Side-chain replacements in a minibinder against an archaeal nucleotidyltransferase domain

The site on this archaeal polymerase beta nucleotidyltransferase domain-containing protein posed a mixed chemical problem. An exposed strand edge offered backbone hydrogen bonds, while the adjoining helices and loops interspersed aromatic and aliphatic side chains with polar and charged ones. A binder had to cover the nonpolar patches without leaving polar groups buried and unpaired.

Target sequence: MNIQGISLSSQNIVENNLITELTVVLRKQFSQSLLAIVLFGSIIKGNFTKTSDIDVIVVCENLIEDWRARDKMIFALTEDIELKYSTPIHMNLVSKDEISHAIESANPLMLEIYDANRIIYDKGNFFSNLIKNFEFNLHKWHATKVEKGFWKIPGLAVIESD

Starting binder, 77 residues: MKPKKIVIQALKDGIVRIYNDPDDKTPVLELKFKSSKKQLKFINALIDALKKVGNVEIYAKSSDGDGYSDDIKIEVD

This is the structural model for those sequences.
Amino acid sequence: MNIQGISLSSQNIVENNLITELTVVLRKQFSQSLLAIVLFGSIIKGNFTKTSDIDVIVVCENLIEDWRARDKMIFALTEDIELKYSTPIHMNLVSKDEISHAIESANPLMLEIYDANRIIYDKGNFFSNLIKNFEFNLHKWHATKVEKGFWKIPGLAVIESD
Amino acid sequence: MKPKKIVIQALKDGIVRIYNDPDDKTPVLELKFKSSKKQLKFINALIDALKKVGNVEIYAKSSDGDGYSDDIKIEVD
Repeated sequence: MNIQGISLSSQNIVENNLITELTVVLRKQFSQSLLAIVLFGSIIKGNFTKTSDIDVIVVCENLIEDWRARDKMIFALTEDIELKYSTPIHMNLVSKDEISHAIESANPLMLEIYDANRIIYDKGNFFSNLIKNFEFNLHKWHATKVEKGFWKIPGLAVIESD
Repeated sequence: MKPKKIVIQALKDGIVRIYNDPDDKTPVLELKFKSSKKQLKFINALIDALKKVGNVEIYAKSSDGDGYSDDIKIEVD
């Protein structure tokens, strides 16, 4: 099936309304602190067996550290939209420092996002530059994708002399 | 000395699975974190520690990897 012509575009009309509303809510909540909104997961890979889940990573300059407070904030940001569209939103709400650390650690979440994503909001090319840095790291580590969802990263934990 | 192998898998709902070998279908450890923030920080810290030790061949799995959970689940705050 050609992704350019048909069903992905049609299904995304409703999803675009959801994403637009989510973007408004996130920009209102975080204002200048909002750095990026990026979709990933099955919906981006063109797999249409179901469209009930939206995977999103939201990056902010600063975020509350307490995990319960952060989860409460995520719920408050997503509940009304999830109900309106009958669609679960799996939001990864992370700070600039947390995601920067994740690309230096080859965190599996970042590998998943790197493999397939759609950038919805990117303040000053923050996320675009982060991905370029990640690509540099992957190359430096001689990372290879052995199969779907599975990476070998031999240079990540090297020994100095042997 | 041959490098030790470790597979680190991040799943939705805060689950982390650790395998001893890339060919293993059964993890040796499964952890469940109450938040994605804790899951992310744990994986970052684990990899930081492995980088410091060195001589480790690291593999990463996304959420669509195969495998069985361990009978023991440890919930981490």

All structures and outcomes described here were computed, with a prediction rather than an assay deciding each comparison. In the starting model, the binder's first helix ran from target Trp67 past His101 and Asn107, and its fourth strand paired with the target backbone around Trp151 and Ile153. Each candidate was made from, and compared with, the current lead, initially the starting binder.

Candidate 1. K34E amounted to an upgrade in predicted binding. Binder loop residue 34 rested against target Trp67 as either lysine or glutamate. A negative charge may have suited the neighbourhood of target Arg68, although no salt bridge to it appeared. Elsewhere, binder Asp64 met target Glu112, and binder Lys41 lost its salt bridge to target Glu65. K34E was carried forward.

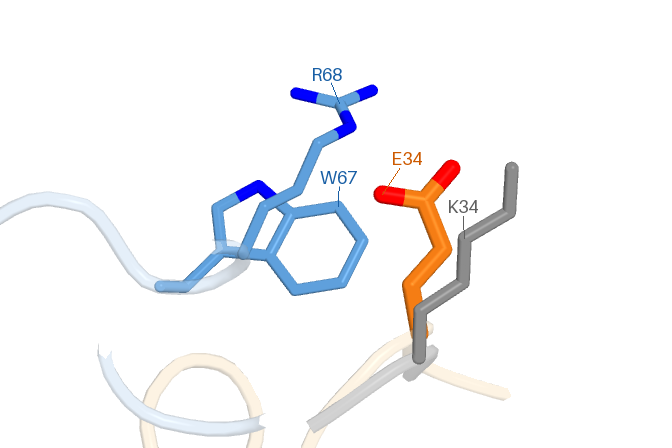
K34E near target Trp67 and Arg68, with the old side chain in gray, the new one in orange and target residues in blue. Only one of the repeated predictions is pictured each time, with dashes for its possible hydrogen bonds; a bond that most other predictions lack is treated as absent in the text.

Candidate 2. The K61F variant was predicted to bind far less strongly than the current lead. On the binder's fourth strand, both lysine and phenylalanine lay against target Phe150. Other contacts were gained, including a salt bridge from binder Lys12 to target Asp53, so the contacts did not explain the loss. An aromatic neighbour was apparently not reason enough to add a ring.

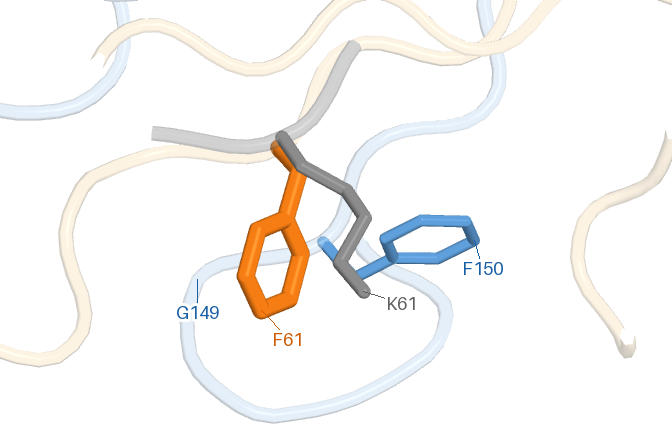
K61F beside target Gly149 and Phe150.

Candidate 3. With N44H, modelled engagement with the target was severely impaired. Asn44, in the binder's first helix, had fitted against target His101, Ala102 and Ser105 and hydrogen-bonded to Asn107. The histidine variant could not be placed reliably on the target. Its larger ring probably could not reproduce the small amide's fit and hydrogen bond.

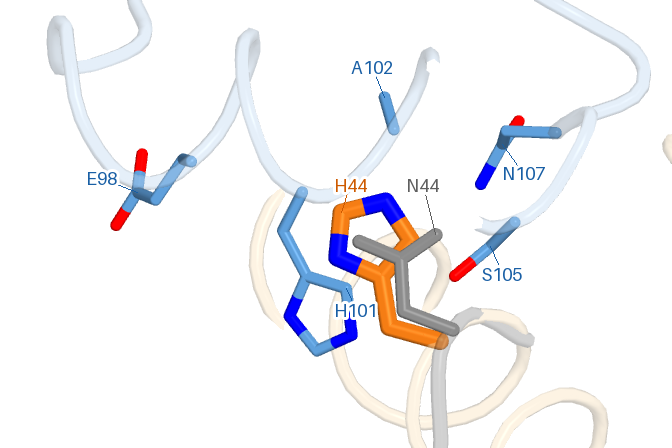
N44H among target His101, Ala102, Ser105 and Asn107.

Candidate 4. I43L in the binder's first helix greatly weakened predicted binding. Leucine touched target Asn107, as isoleucine had. However, binder Val56 lost its backbone hydrogen bond to target Ala157, and binder Ser63 and Asp64 lost contact with target Glu112. Moving the side-chain branch may have shifted how the helix and strand sat together on the target.

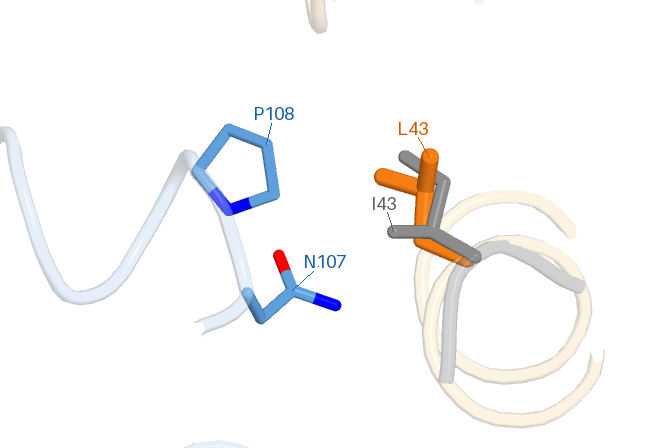
I43L beside target Asn107 and Pro108.

Candidate 5. S35W/Y59Q represented a large downgrade in predicted binding. Binder Ser35, in a loop, had touched target Trp67, and binder Tyr59, on the fourth strand, had lain across target Phe150 and Lys152. No dependable bound arrangement emerged. Crowding by tryptophan and loss of the tyrosine ring were both plausible causes, and could not be separated.

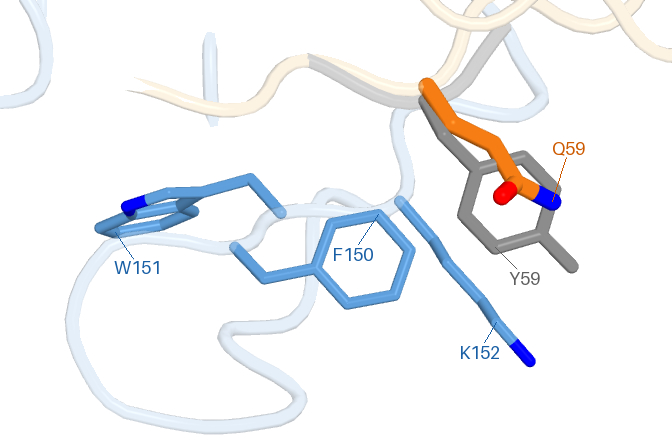
Y59Q beside target Phe150, Trp151 and Lys152.

Candidate 6. The L40F variant was expected to bind about as strongly as the current lead. Binder helix residue 40 kept its backbone hydrogen bond to target Asn107, and the new ring reached target Val94, Glu98, Ile99, Ala102 and Leu109. The binder Lys41 salt bridge to target Glu65 also returned. This largely nonpolar recess appeared to accept extra bulk without rewarding it, and leucine was retained.

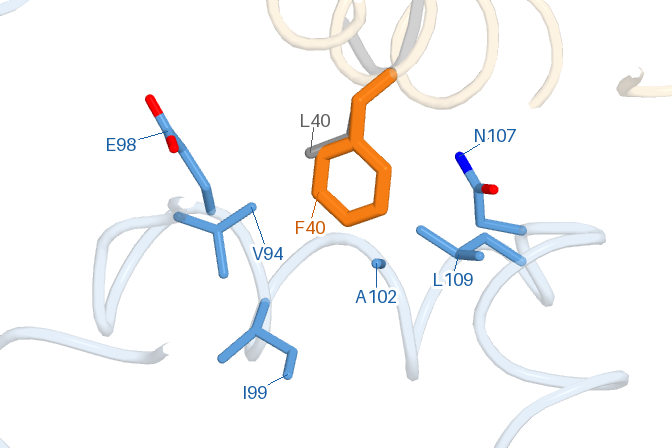
L40F among target Val94, Glu98, Ile99, Ala102, Asn107 and Leu109.

Candidate 7. When the binder took on K61V, its predicted engagement was enhanced. Valine kept the contact with target Phe150. Binder Ile43 now also touched target Pro108, and binder Ser62 gained a hydrogen bond to the backbone of target Gly149. Valine is compact, β-branched and well suited to strands, so it may have steadied the pairing in a way that lysine and phenylalanine did not. The current lead became K34E/K61V.

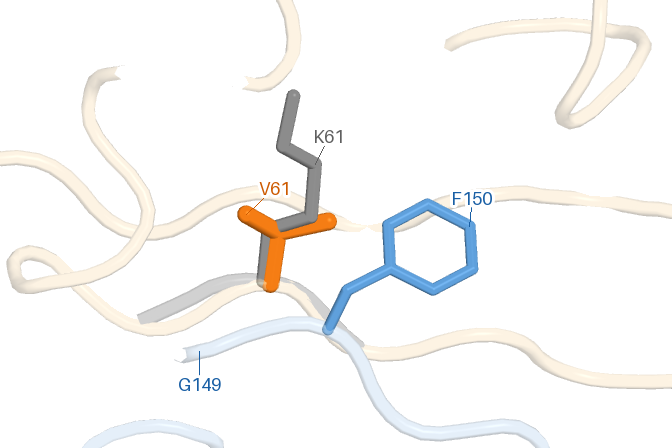
K61V beside target Gly149 and Phe150.

Candidate 8. L40D/S62N sharply reduced predicted binding. Binder Leu40 had contacted target Asn107, while binder Ser62, just beyond the fourth strand, had nestled against target Pro108 and Glu112 and hydrogen-bonded to Gly149. The variant's position on the target was uncertain. Aspartate would bring charge into a largely nonpolar recess near target Glu98, and asparagine might disturb the serine's hydrogen bonding, but neither was tested alone.

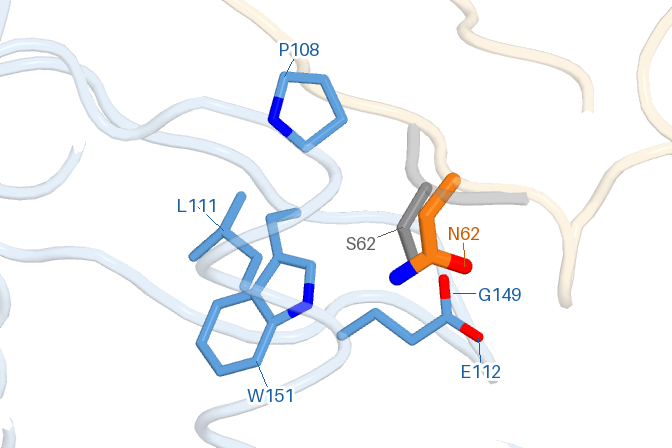
S62N among target Pro108, Leu111, Glu112, Gly149 and Trp151.

Candidate 9. Y59R proved a major downgrade for modelled binding. The binder's tyrosine had covered target Phe150 and Lys152, whereas the arginine variant gave no trustworthy complex. Arginine probably sacrificed aromatic packing while bringing a positive charge close to the target's lysine. This single replacement showed that position 59 was sensitive in its own right.

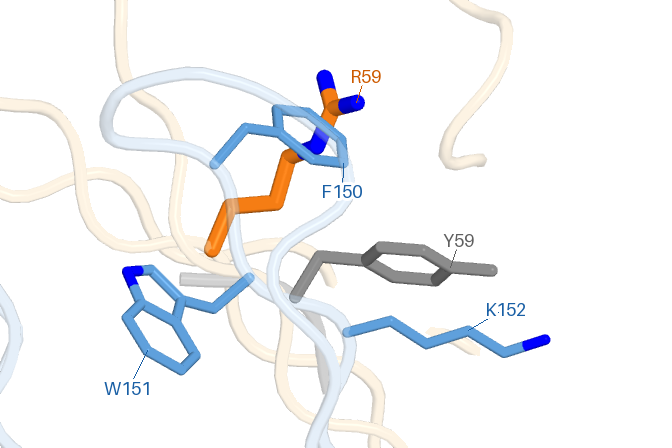
Y59R, laid onto the earlier design's pose, beside target Phe150, Trp151 and Lys152.

Candidate 10. For E57V/A60V, computed binding was far weaker than for the current lead. On the binder's fourth strand, Glu57 had formed a salt bridge with target Lys152, and Ala60 had paired with the backbone of target Trp151. The variant did not dock convincingly. Valine could not supply the charge at 57 and may have been too bulky at 60, but either could have been responsible.

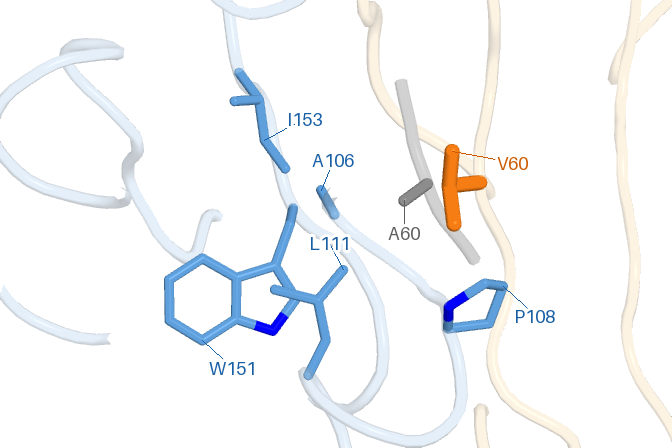
A60V among target Ala106, Pro108, Leu111, Trp151 and Ile153.

Candidate 11. Introducing N55F/E57D badly impaired predicted engagement. Binder loop residue Asn55 had made a backbone hydrogen bond with target Ala157, ahead of the salt bridge from binder Glu57 to target Lys152. Again, no reliable complex was obtained. Aspartate kept the charge but may have lacked the reach, or phenylalanine may have distorted the loop.

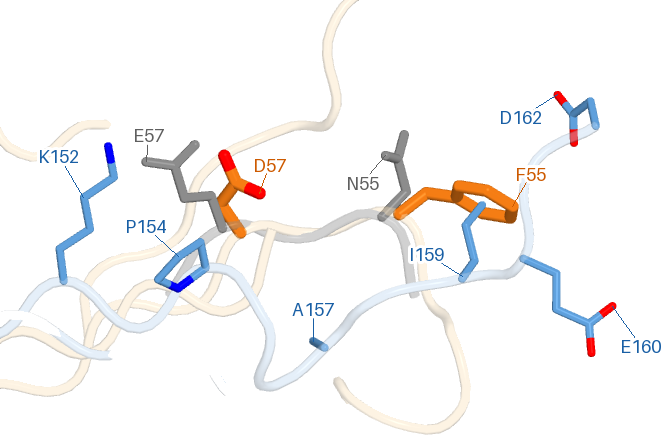
N55F/E57D, laid onto the earlier design's pose, near target Lys152, Pro154, Ala157 and Ile159.

Candidate 12. I43Q/V61M in the binder greatly weakened computed binding. Glutamine only grazed target Asn107 and Pro108, against which isoleucine had been seated. Methionine still met target Phe150, but binder Ser62 lost the hydrogen bond to target Gly149 that had come with valine. Both replacements removed a β-branched residue, consistent with the earlier results at these positions, although their shares of the loss were unknown.

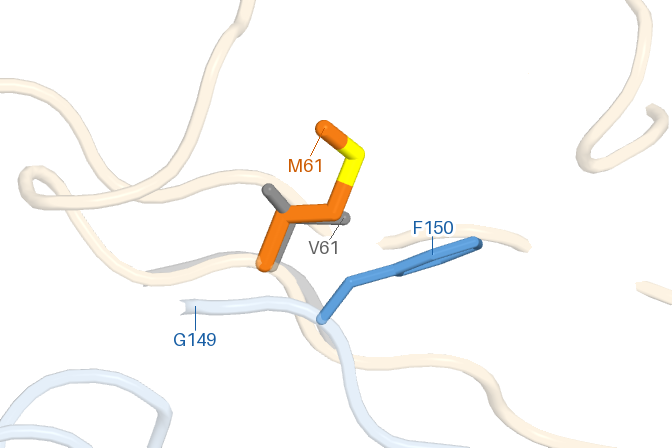
V61M beside target Gly149 and Phe150.

Candidate 13. S62T was essentially neutral for predicted binding. In this binder loop, threonine preserved the hydrogen bonds to target Gly149 and the contacts with Pro108 and Glu112, and additionally reached Leu111. Keeping a hydroxyl on a short side chain probably mattered more than the added methyl group. Serine remained in the current lead.

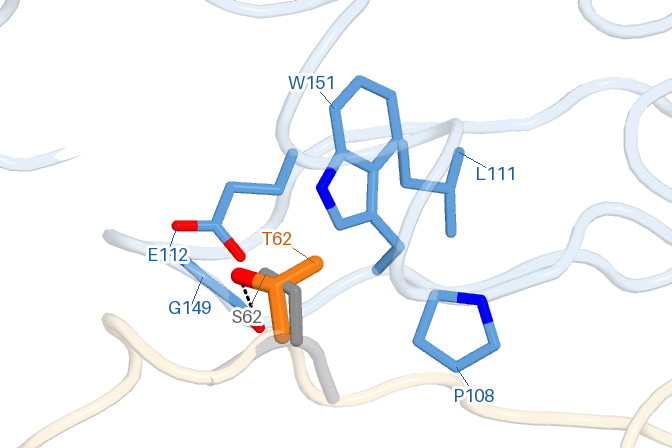
S62T among target Pro108, Leu111, Glu112, Gly149 and Trp151.

Candidate 14. Predicted binding of the L40I variant roughly matched that of the current lead. The binder helix kept its backbone hydrogen bond to target Asn107, while side-chain contact moved from Asn107 to Leu109. A new salt bridge between binder Asp66 and target Lys148 brought no evident net gain. As with phenylalanine, the position seemed to tolerate a different nonpolar shape, and leucine stayed.

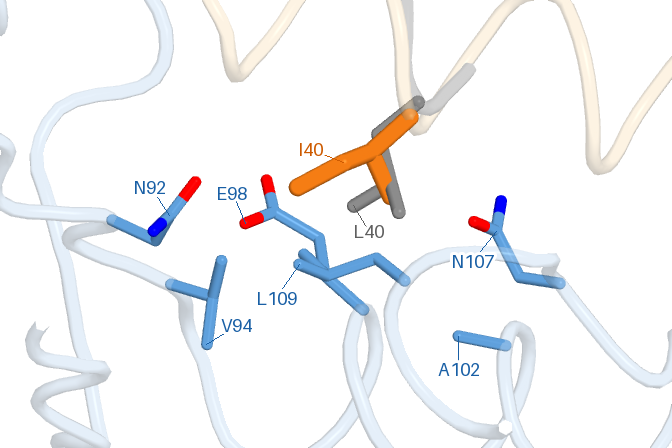
L40I near target Val94, Glu98, Ala102, Asn107 and Leu109.

Candidate 15. With Y59F/S62E, the binder's expected engagement was heavily impaired. Phenylalanine kept the tyrosine's contacts with target Phe150 and Lys152. Glutamate retained backbone pairing with target Gly149 and gained a salt bridge to target Lys45 and a hydrogen bond to Trp151. However, it lost the serine's other hydrogen bond to Gly149 and sat near target Glu112 and Asp115. Repulsion was a plausible cause, though loss of the tyrosine hydroxyl could not be excluded.

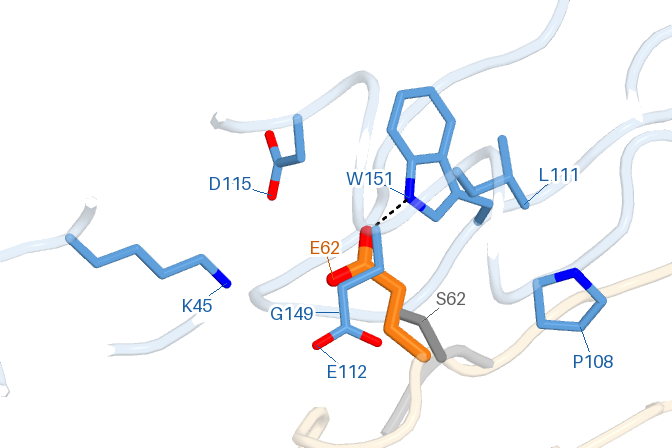
S62E among target Lys45, Glu112, Asp115, Gly149 and Trp151.

Candidate 16. K12Y/Y68W left predicted binding much as it was. On the binder's first strand, Lys12 had formed a salt bridge with target Asp55, whereas tyrosine merely brushed Asp55 and His90. Binder loop residue 68 touched target Phe150 with either ring. Binder Lys37 also lost its salt bridge to target Glu65. These charge pairs seemed dispensable, unless tryptophan compensated. Neither replacement was kept.

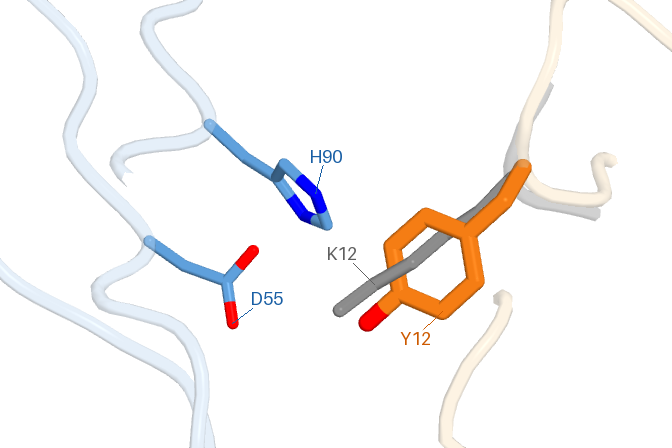
K12Y near target Asp55 and His90.

Candidate 17. K37Q/I58V constituted an upgrade in modelled binding. In the binder's helix, glutamine kept the hydrogen bond to the backbone of target Glu65 and the contacts with Trp67 and Arg70. It gave up salt bridges to target Glu65 and Glu98 but removed the like charge beside Arg70, and binder Lys41 now paired with Glu98. On the fourth strand, valine kept backbone pairing with target Ile153 and contact with Leu156, but no longer touched Ala157. Relief of repulsion may have helped, though neither replacement was isolated. Both were carried forward.

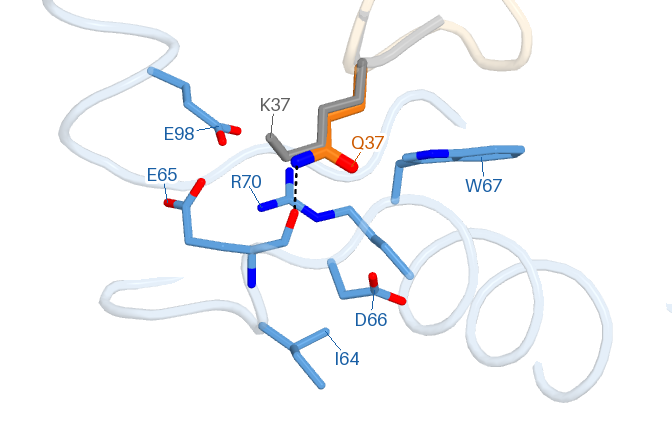
K37Q among target Glu65, Trp67, Arg70 and Glu98.

Candidate 18. The D66A variant was predicted to bind about as well as the current lead. Binder loop residue Asp66 had been near the similarly charged target Glu147, while alanine made only marginal contact with target Lys148. Repulsion at this peripheral position probably cost little, and aspartate was retained.

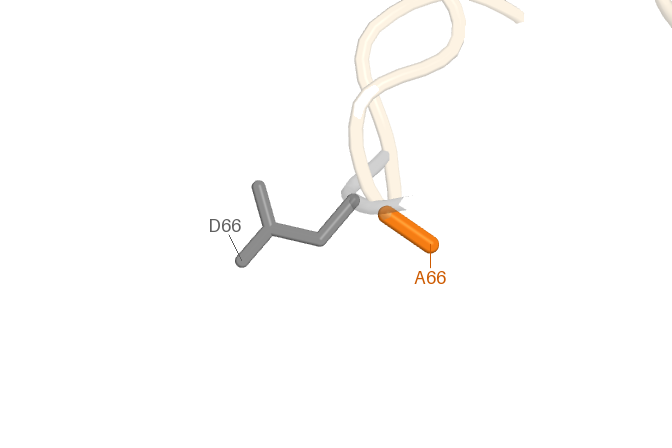
D66A, with no target residue close enough to be drawn.

The best design overall was candidate 17, carrying K34E/K37Q/I58V/K61V. Its interface was modelled with confidence, and its predicted binding was far better than that of the starting binder.

Final sequence: MKPKKIVIQALKDGIVRIYNDPDDKTPVLELKFESSQKQLKFINALIDALKKVGNVEVYAVSSDGDGYSDDIKIEVD

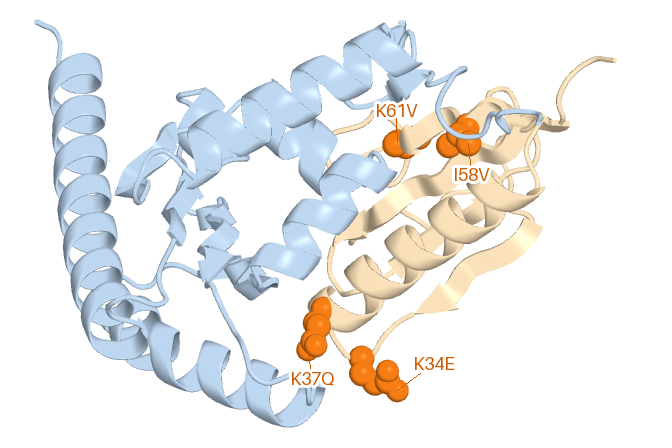
The whole final complex, with the target in pale blue, the binder in pale orange and side chains that differ from the start as orange spheres.

The predictions favored a binder strand paired with the target backbone at Gly149, Trp151, Ile153 and Ala157. Along it, they favored tyrosine at binder position 59 over target Phe150 and Lys152, compact valine at 61, and serine or threonine at 62. Glutamate at 57 and alanine at 60 appeared worth keeping, although both were changed only in combinations.

In and around the binder's helix, the predictions favored isoleucine at 43 against target Asn107 and Pro108, asparagine at 44 to hydrogen-bond with Asn107, and a nonpolar residue of flexible size at 40. Near target Trp67 and Arg70, they favored glutamate at binder position 34 and glutamine at 37, the latter tested only together with valine at 58.

The clearest replacements to avoid were leucine at 43, histidine at 44, arginine at 59 and phenylalanine at 61. Acidic residues at 40 or 62 were suspect on the evidence of paired replacements. Additional contacts alone did not reliably improve predicted binding, which appeared to depend more on preserving the fit of the helix and the hydrogen bonding of the strand.